Student: Which surface does the binder cover on this target, a phage tail protein from a Desulfobacterales bacterium? These are the sequences.

Target: MAFTSTDLTNVEAAIVALATGSRKVEVSIVGKTITYSERLAGLEKLKILRSTIQTELDSTAYPLRTYAKQGGRGA

Starting nanobody: QVQLQESGGGLVQAGGSLRLSCAVSGISSSELTVYWYRQAPGKQRELVAIILPSGKSGYADSAKGRFTISRDNTKNTVYLQMDNLKPEDTAVYYCNAERYLREYWGQGTQVTVSS

The two are predicted to dock like this:
């Protein structure tokens, strides 16, 4: 199952929470719960995850438009 | 080269307002996660507000309801609007930005709130 916009929202909420005072956060991504209990290390990992999800969502949106045109003779 | 330049700090009376600016050059600010940090004398640096490329924002408890972070893509600038300022808001304020694990810092701008 690919990342969704909900996964992006969840990761962004976790970044905000951990950055603004929480000592640990739990985030649900693609139906899996991940716990980040170290503020600085957790922020770095969440920033990487957010970037990965955003890149995948952007790529999916762009190829969907291109893909539909190329393969979309009625399909 | 990516550069951040803060401005808008100064001396203000308690209850007053200031708007800090973080001007971004070398990259579109819409690609950045931007943080405002502050550091008061003798204290550790603390996060005040964050704005993500998506536009989602968050605030430390000390800032909620009084501070607003925003982005103006036409000016490539991130703002921190600070209202109802208190003497405990006195600090050097820094903008910090991140993209693909690369970090950029501004020089800091002093905010002093007198009672």
């Amino acid at each position: 199952m690919a990342f969704t916009s909900t996964d992006l929202t969840n990761v962004e909420a976790a970044i905000v929470a951990l950055a603004t005072g929480s000592r640990k956060v739990e985030v649900s991504i693609v139906g899996k719960t991940i716990t980040y209990s170290e503020r600085l290390a957790g922020l770095e990992k969440l920033k990487i995850l957010r970037s990965t999800i955003q890149t995948e969502l952007d790529s999916t949106a762009y190829p969907l438009r291109t893909y539909a045109k190329q393969g979309g003779r009625g399909a | 080269q990516v550069q951040l330049q803060e401005s808008g700090g100064g001396l203000v009376q308690a209850g007053g307002s200031l708007r800090l600016s973080c001007a971004v050059s070398g990259i579109s600010s819409s690609e950045l996660t931007v943080y405002w940090y502050r550091q008061a004398p003798g204290k550790q640096r603390e996060l005040v507000a964050i704005i993500l490329p998506s536009g989602k924002s968050g605030y430390a408890d000390s800032a909620k309801g009084r501070f607003t972070i925003s982005r103006d893509n036409t000016k490539n600038t991130v703002y921190l609007q600070m209202d109802n300022l208190k003497p405990e808001d006195t600090a050097v304020y820094y903008c910090n930005a991140e993209r693909y694990l690369r970090e950029y810092w501004g020089q800091g701008t002093q905010v002093t709130v007198s009672s």

Tutor: The site is a helical face combining hydrophobic side chains, such as Ile15, Val16 and Ile48, with charged ones, such as Glu12, Lys47 and Arg50. Numbering is sequential along each chain, with no antibody scheme. All the structures and outcomes we discuss are computed, and none has been measured in an experiment.

Student: What does Ser57→Ala + Tyr59→Trp do in the nanobody's CDR2?

Tutor: It is predicted to impair binding. Neither the starting design nor this variant can be placed reliably on the target, so contacts offer no explanation. The starting design remains the parent sequence.

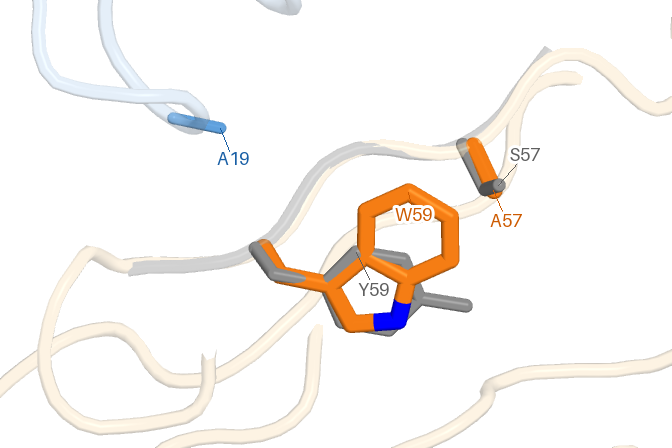
Ser57→Ala + Tyr59→Trp near target Ala19, with old side chains in gray, new ones in orange and target residues in blue. Dashes in these pictures mark polar contacts in a single prediction; a bond that most other predictions lack is treated as absent in the text.

Student: And Leu52→Phe + Lys56→Val, in the same loop?

Tutor: This variant is predicted to bind far more tightly, and it becomes the parent sequence. A definite binding mode appears, with Phe52 lying against the target's Glu12, Ile15 and Arg50, and Val56 against its Thr9 and Glu12. An aromatic ring can cover both a hydrophobic residue and the carbon stems of charged ones, while valine replaces a long, flexible charge with a compact surface. Either substitution, or both, could be responsible.

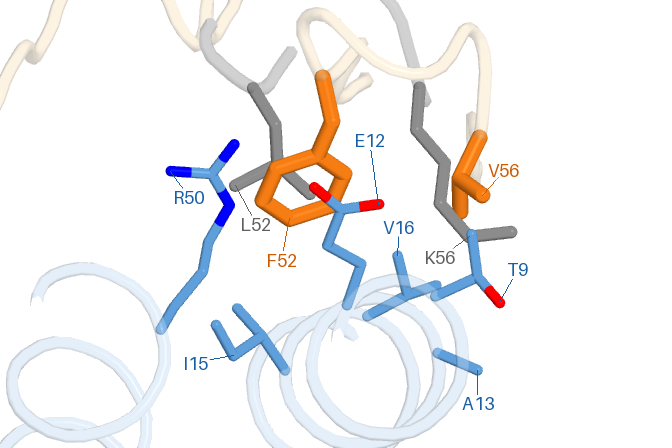
Leu52→Phe + Lys56→Val among target Thr9, Glu12, Ile15, Val16 and Arg50.

Student: What about Leu101→Trp in CDR3?

Tutor: It underperforms in silico. Leu101 nestles against target Lys47, Ile48 and Ser51, whereas tryptophan only grazes Ser51. The binder moves and finds other contacts, including a hydrogen bond from its Asn96 to Lys47, but its Ser54 and Val56 both let go of target Glu12. The indole seems too bulky for leucine's place, so leucine stays.

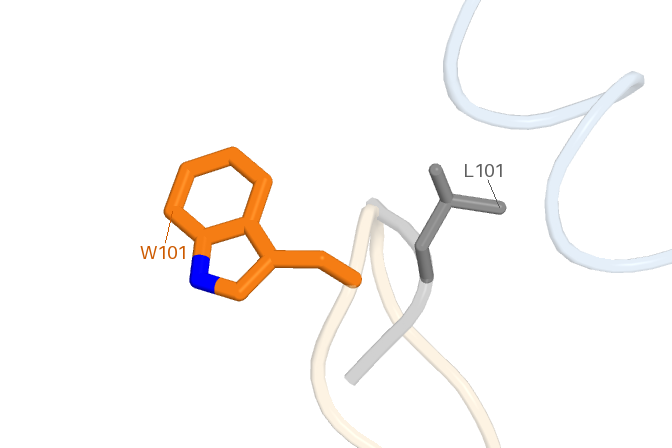
Leu101→Trp, with no target residue close enough to be drawn.

Student: How does Thr33→Lys + Ser54→Asp fare?

Tutor: The pair is expected to reduce affinity sharply and is dropped. In the parent sequence, CDR1's Thr33 brushes target Arg50, and CDR2's Ser54 hydrogen-bonds to target Glu12. The variant has no dependable placement at all. Each substitution puts a charge near a like charge, so repulsion is plausible, though their effects cannot be separated.

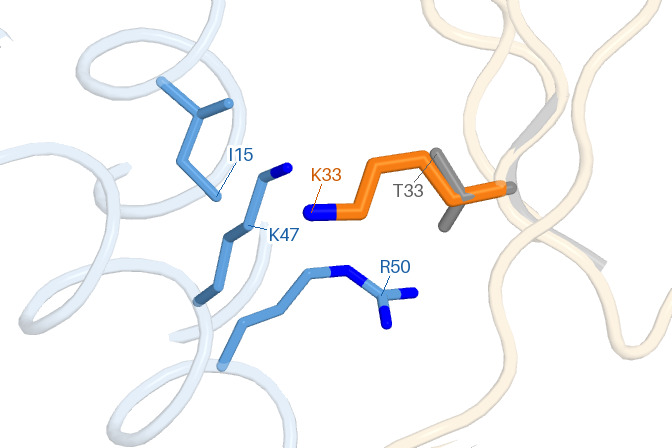
Thr33→Lys laid onto the parent complex, near target Ile15, Lys47 and Arg50.

Student: What happens with Ile50→Thr + Ser54→Gly in CDR2?

Tutor: Binding is predicted to be weaker, so the parent sequence stands. Ile50 rests on target Val16, which the smaller, polar threonine hardly reaches, and glycine has no hydroxyl to offer Glu12. The binder resettles, gaining hydrogen bonds to target Arg50 and Lys47 but lifting its Val56 off Thr9 and Glu12. The new bonds apparently fail to repay these losses.

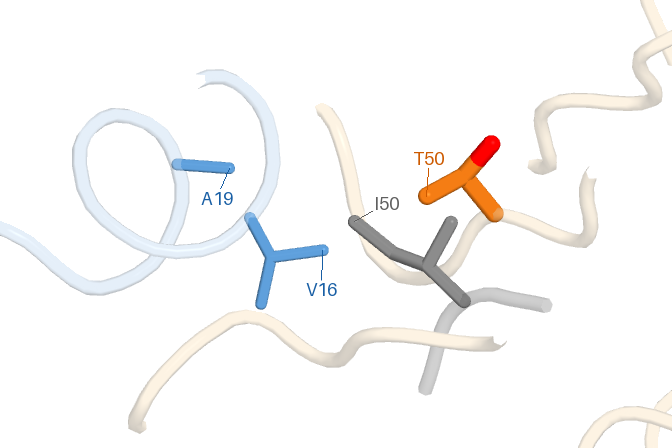
Ile50→Thr beside target Val16 and Ala19.

Student: And Glu31→Ile + Glu98→Asp?

Tutor: That variant underperforms by a wide margin in silico and is set aside. CDR1 position 31 makes no lasting contact either way, and CDR3 position 98 only skims target Lys47 with either acid. Yet the binder shifts, separating its Val56 from Thr9 and its Leu101 from Ser51. Aspartate's shorter reach might matter, but the local contacts do not explain so large an effect.

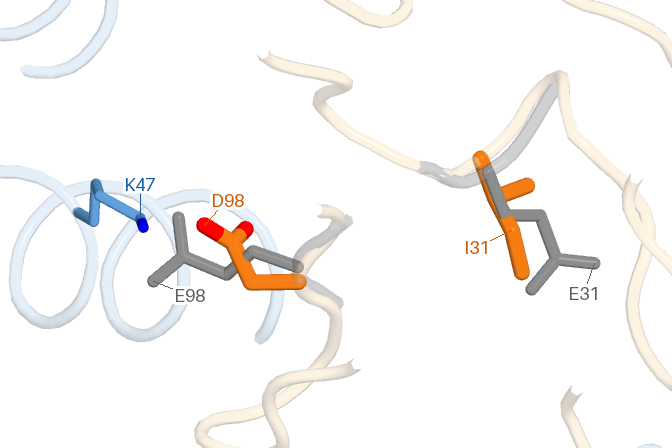
Glu31→Ile + Glu98→Asp, shown with target Lys47.

Student: What comes of Phe52→Leu + Val56→Leu?

Tutor: It is predicted to impair binding, so Phe52 and Val56 remain. Leu52 keeps target Glu12 and picks up Val16, but gives up Ile15 and Arg50. Leu56 also keeps Glu12, trading Thr9 for Ala13 and Val16. Elsewhere, binder Tyr100 loses its hydrogen bond to target Asp58. Both positions are still hydrophobic, which suggests that shape matters too.

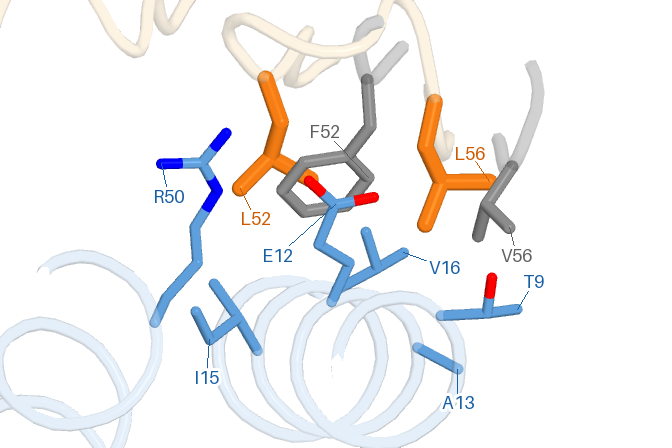
Phe52→Leu + Val56→Leu among target Thr9, Glu12, Ala13, Ile15, Val16 and Arg50.

Student: How about Pro53→Lys + Tyr59→Phe in CDR2?

Tutor: Affinity is expected to fall, and neither substitution is kept. Pro53 lightly touches target Arg50, while the lysine forms a salt bridge with target Asp58. Position 59 stays marginal, near Thr20 before and also Ala19 after. Despite new hydrogen bonds, the repositioned binder loses its contacts from Ile50 to Val16, Ser54 to Glu12 and Val56 to Thr9. A salt bridge may not be worth disturbing the rest of the loop.

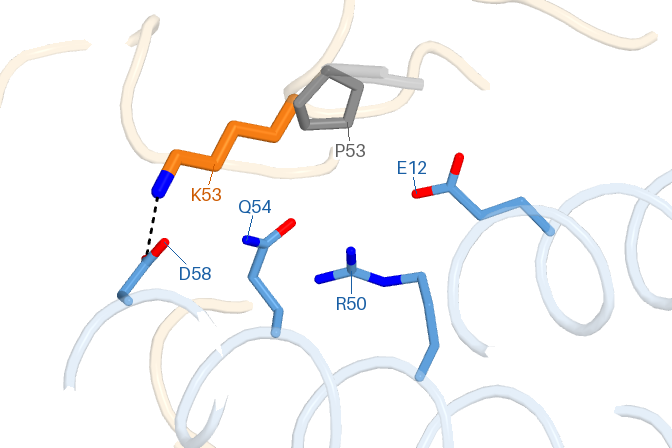
Pro53→Lys with target Glu12, Arg50, Gln54 and Asp58.

Student: What does Leu32→Tyr do in CDR1?

Tutor: It outperforms the parent sequence in silico and takes its place. Neither residue is in steady contact with the target, and the only interface change is that binder Tyr100 leaves target Thr55. Tyrosine might support the binder's own loops, but the contacts do not account for the gain.

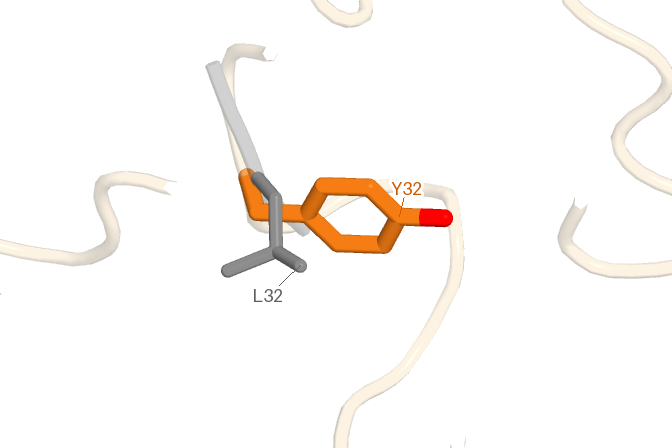
Leu32→Tyr, with no target residue near enough to appear.

Student: With Tyr32 in place, what does Leu101→Trp do?

Tutor: It is predicted to bind much more weakly, and leucine is retained. Tryptophan abandons target Lys47, Ile48 and Ser51 for Thr52 and Thr55, farther along the helix. As the binder moves, its Phe52 gains Val16 and its Tyr100 backbone bonds to Ser51, but Val56 again loses Thr9 and Glu12. A poor fit in CDR3 appears to unseat CDR2.

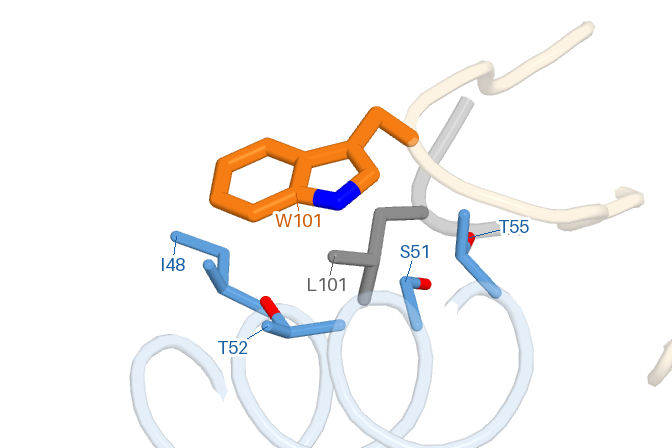
Leu101→Trp near target Ile48, Ser51, Thr52 and Thr55.

Student: And Tyr100→His + Glu103→Gln in CDR3?

Tutor: Together they are expected to enhance affinity, giving a new parent sequence. Tyr100 leans on target Gln54 and hydrogen-bonds to Asp58, whereas the shorter histidine bonds to Ser51. Glu103 has no persistent partner, and glutamine makes only glancing contact with target Lys47. Histidine may suit the nearby hydroxyl, and removing a charge may help, but neither substitution can be credited alone.

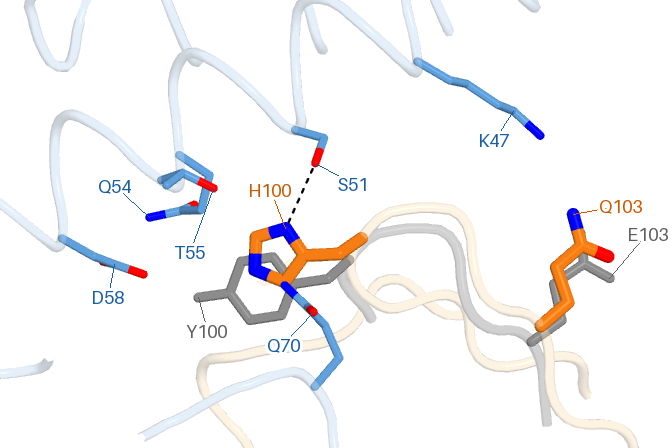
Tyr100→His + Glu103→Gln with target Lys47, Ser51, Gln54, Thr55 and Asp58.

Student: What is the effect of Ile50→Leu?

Tutor: Predicted binding is essentially unchanged, and the parent sequence keeps isoleucine. Both side chains sit against target Val16. This spot seems to accept either branching pattern in a hydrophobic residue of that size.

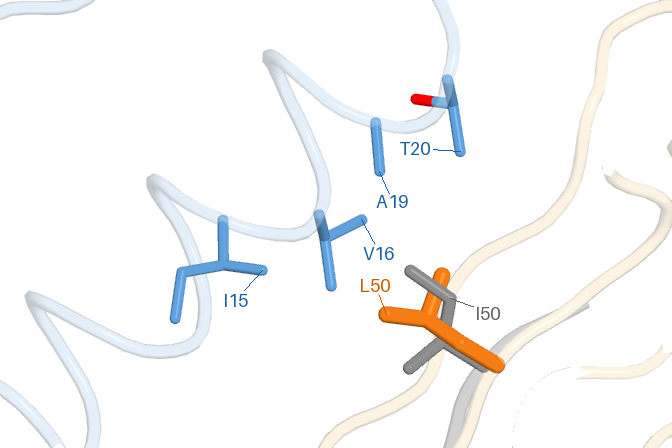
Ile50→Leu near target Ile15, Val16, Ala19 and Thr20.

Student: What about Ser57→Pro + Leu101→Gly?

Tutor: A large loss of affinity is expected, so both are discarded. Proline loses serine's faint contact with target Val16. Glycine makes a backbone hydrogen bond to Ser51 but cannot cover Lys47 and Ile48 as leucine does. The binder slides, its Tyr37 replacing Tyr35 as the hydrogen-bond partner of Lys47, while Ser54 releases Glu12 and Val56 releases Thr9. Lost hydrophobic cover and a proline-constrained CDR2 could each contribute.

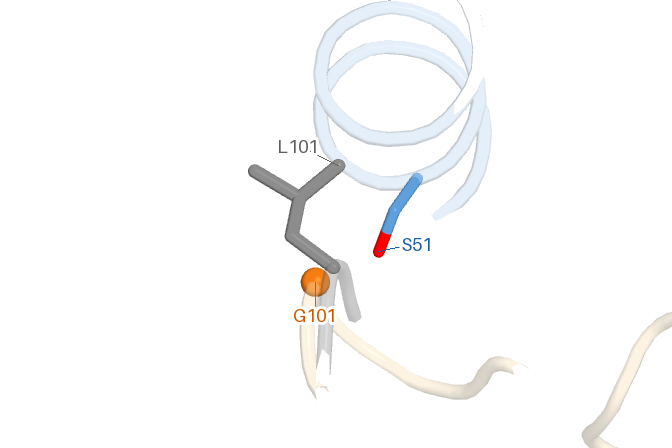
Leu101→Gly beside target Ser51.

Student: How does Leu101→Tyr compare?

Tutor: It too is predicted to impair binding severely, and it is not carried forward. Tyrosine holds on to target Ile48 but loses Lys47, and binder Val56 parts from Thr9. Together with the tryptophan variants, this suggests that a large, flat ring fits here less well than a branched aliphatic chain.

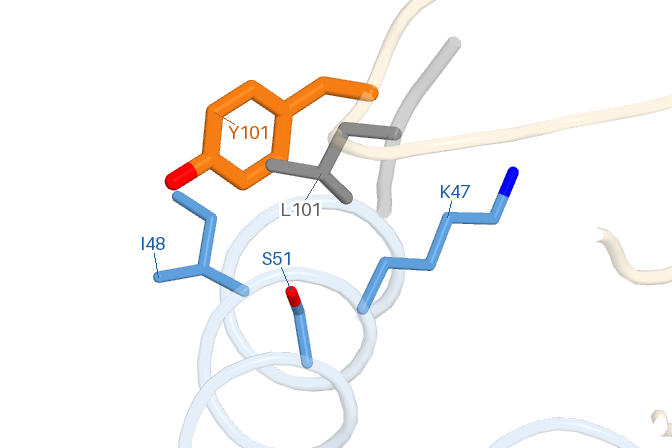
Leu101→Tyr with target Lys47, Ile48 and Ser51.

Student: And Gly58→Gln in CDR2?

Tutor: This variant falls far behind the parent sequence in silico and is not kept. Gly58 lies just within reach of target Val16, and with glutamine no reliable complex emerges. There may be no room for that side chain, or the loop may need a backbone shape that glycine allows.

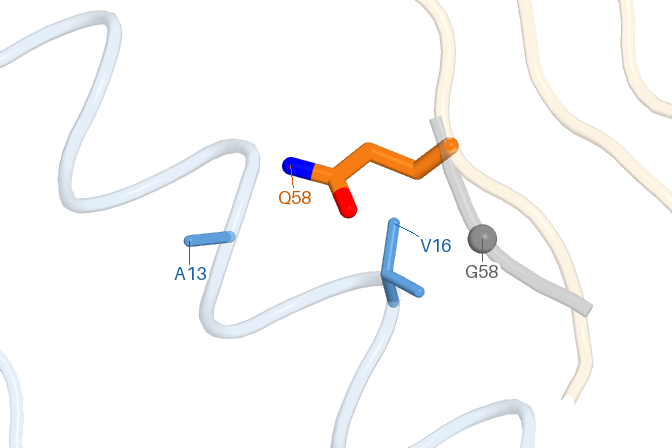
Gly58→Gln near target Ala13 and Val16.

Student: What does Phe52→Leu + Ser54→Asp give?

Tutor: Much weaker binding is predicted, and the parent sequence is unchanged. The ring spanning target Glu12, Ile15 and Arg50 is gone, as is the hydroxyl bonded to Glu12, and the binder's position becomes uncertain. Leu52 allows a defined complex when paired with Leu56, whereas both Asp54 variants lack one. That points toward repulsion from Glu12, although Asp54 never appears alone.

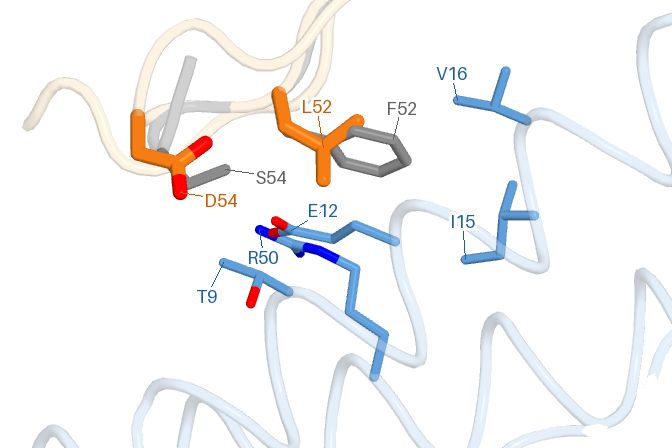
Phe52→Leu + Ser54→Asp laid onto the parent complex, near target Thr9, Glu12, Ile15, Val16 and Arg50.

Student: Which design is best overall?

Tutor: The one carrying Leu32→Tyr + Leu52→Phe + Lys56→Val + Tyr100→His + Glu103→Gln. It is predicted to bind far more tightly than the starting design, with a confidently modelled interface.

Final nanobody: QVQLQESGGGLVQAGGSLRLSCAVSGISSSEYTVYWYRQAPGKQRELVAIIFPSGVSGYADSAKGRFTISRDNTKNTVYLQMDNLKPEDTAVYYCNAERHLRQYWGQGTQVTVSS

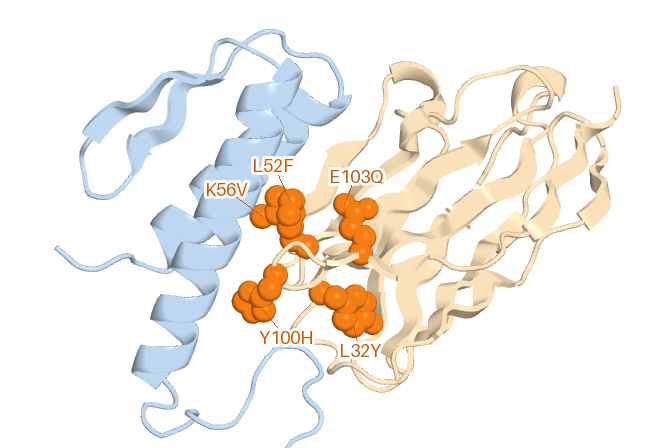
The whole final complex, with the target in pale blue, the binder in pale orange and side chains that differ from the start as orange spheres.

Student: So what does this target want from a binder?

Tutor: The predictions favor a close, largely hydrophobic fit from CDR2. That means an aromatic Phe52 across target Glu12, Ile15 and Arg50, a compact Val56 against Thr9 and Glu12, and isoleucine or leucine at 50 over Val16. A neutral Ser54 hydrogen-bonds to Glu12, position 58 stays glycine, and framework Leu47 covers target Ala19.

Target Lys47 anchors the other side, taking a hydrogen bond from binder Tyr35 and a salt bridge from Glu98. Aliphatic Leu101 covers Lys47 and Ile48, and polar His100 bonds to Ser51. Tyr32 is also favored, for reasons the contacts leave open.

The predictions argue against large aromatics at 101 and glutamine at 58. Less certainly, because these come from paired substitutions, they disfavor an acid at 54, lysine at 33, and shrinking positions 50, 52, 98 or 101. They also warn against gaining a new polar contact at the cost of pulling CDR2 away from target Thr9 and Glu12.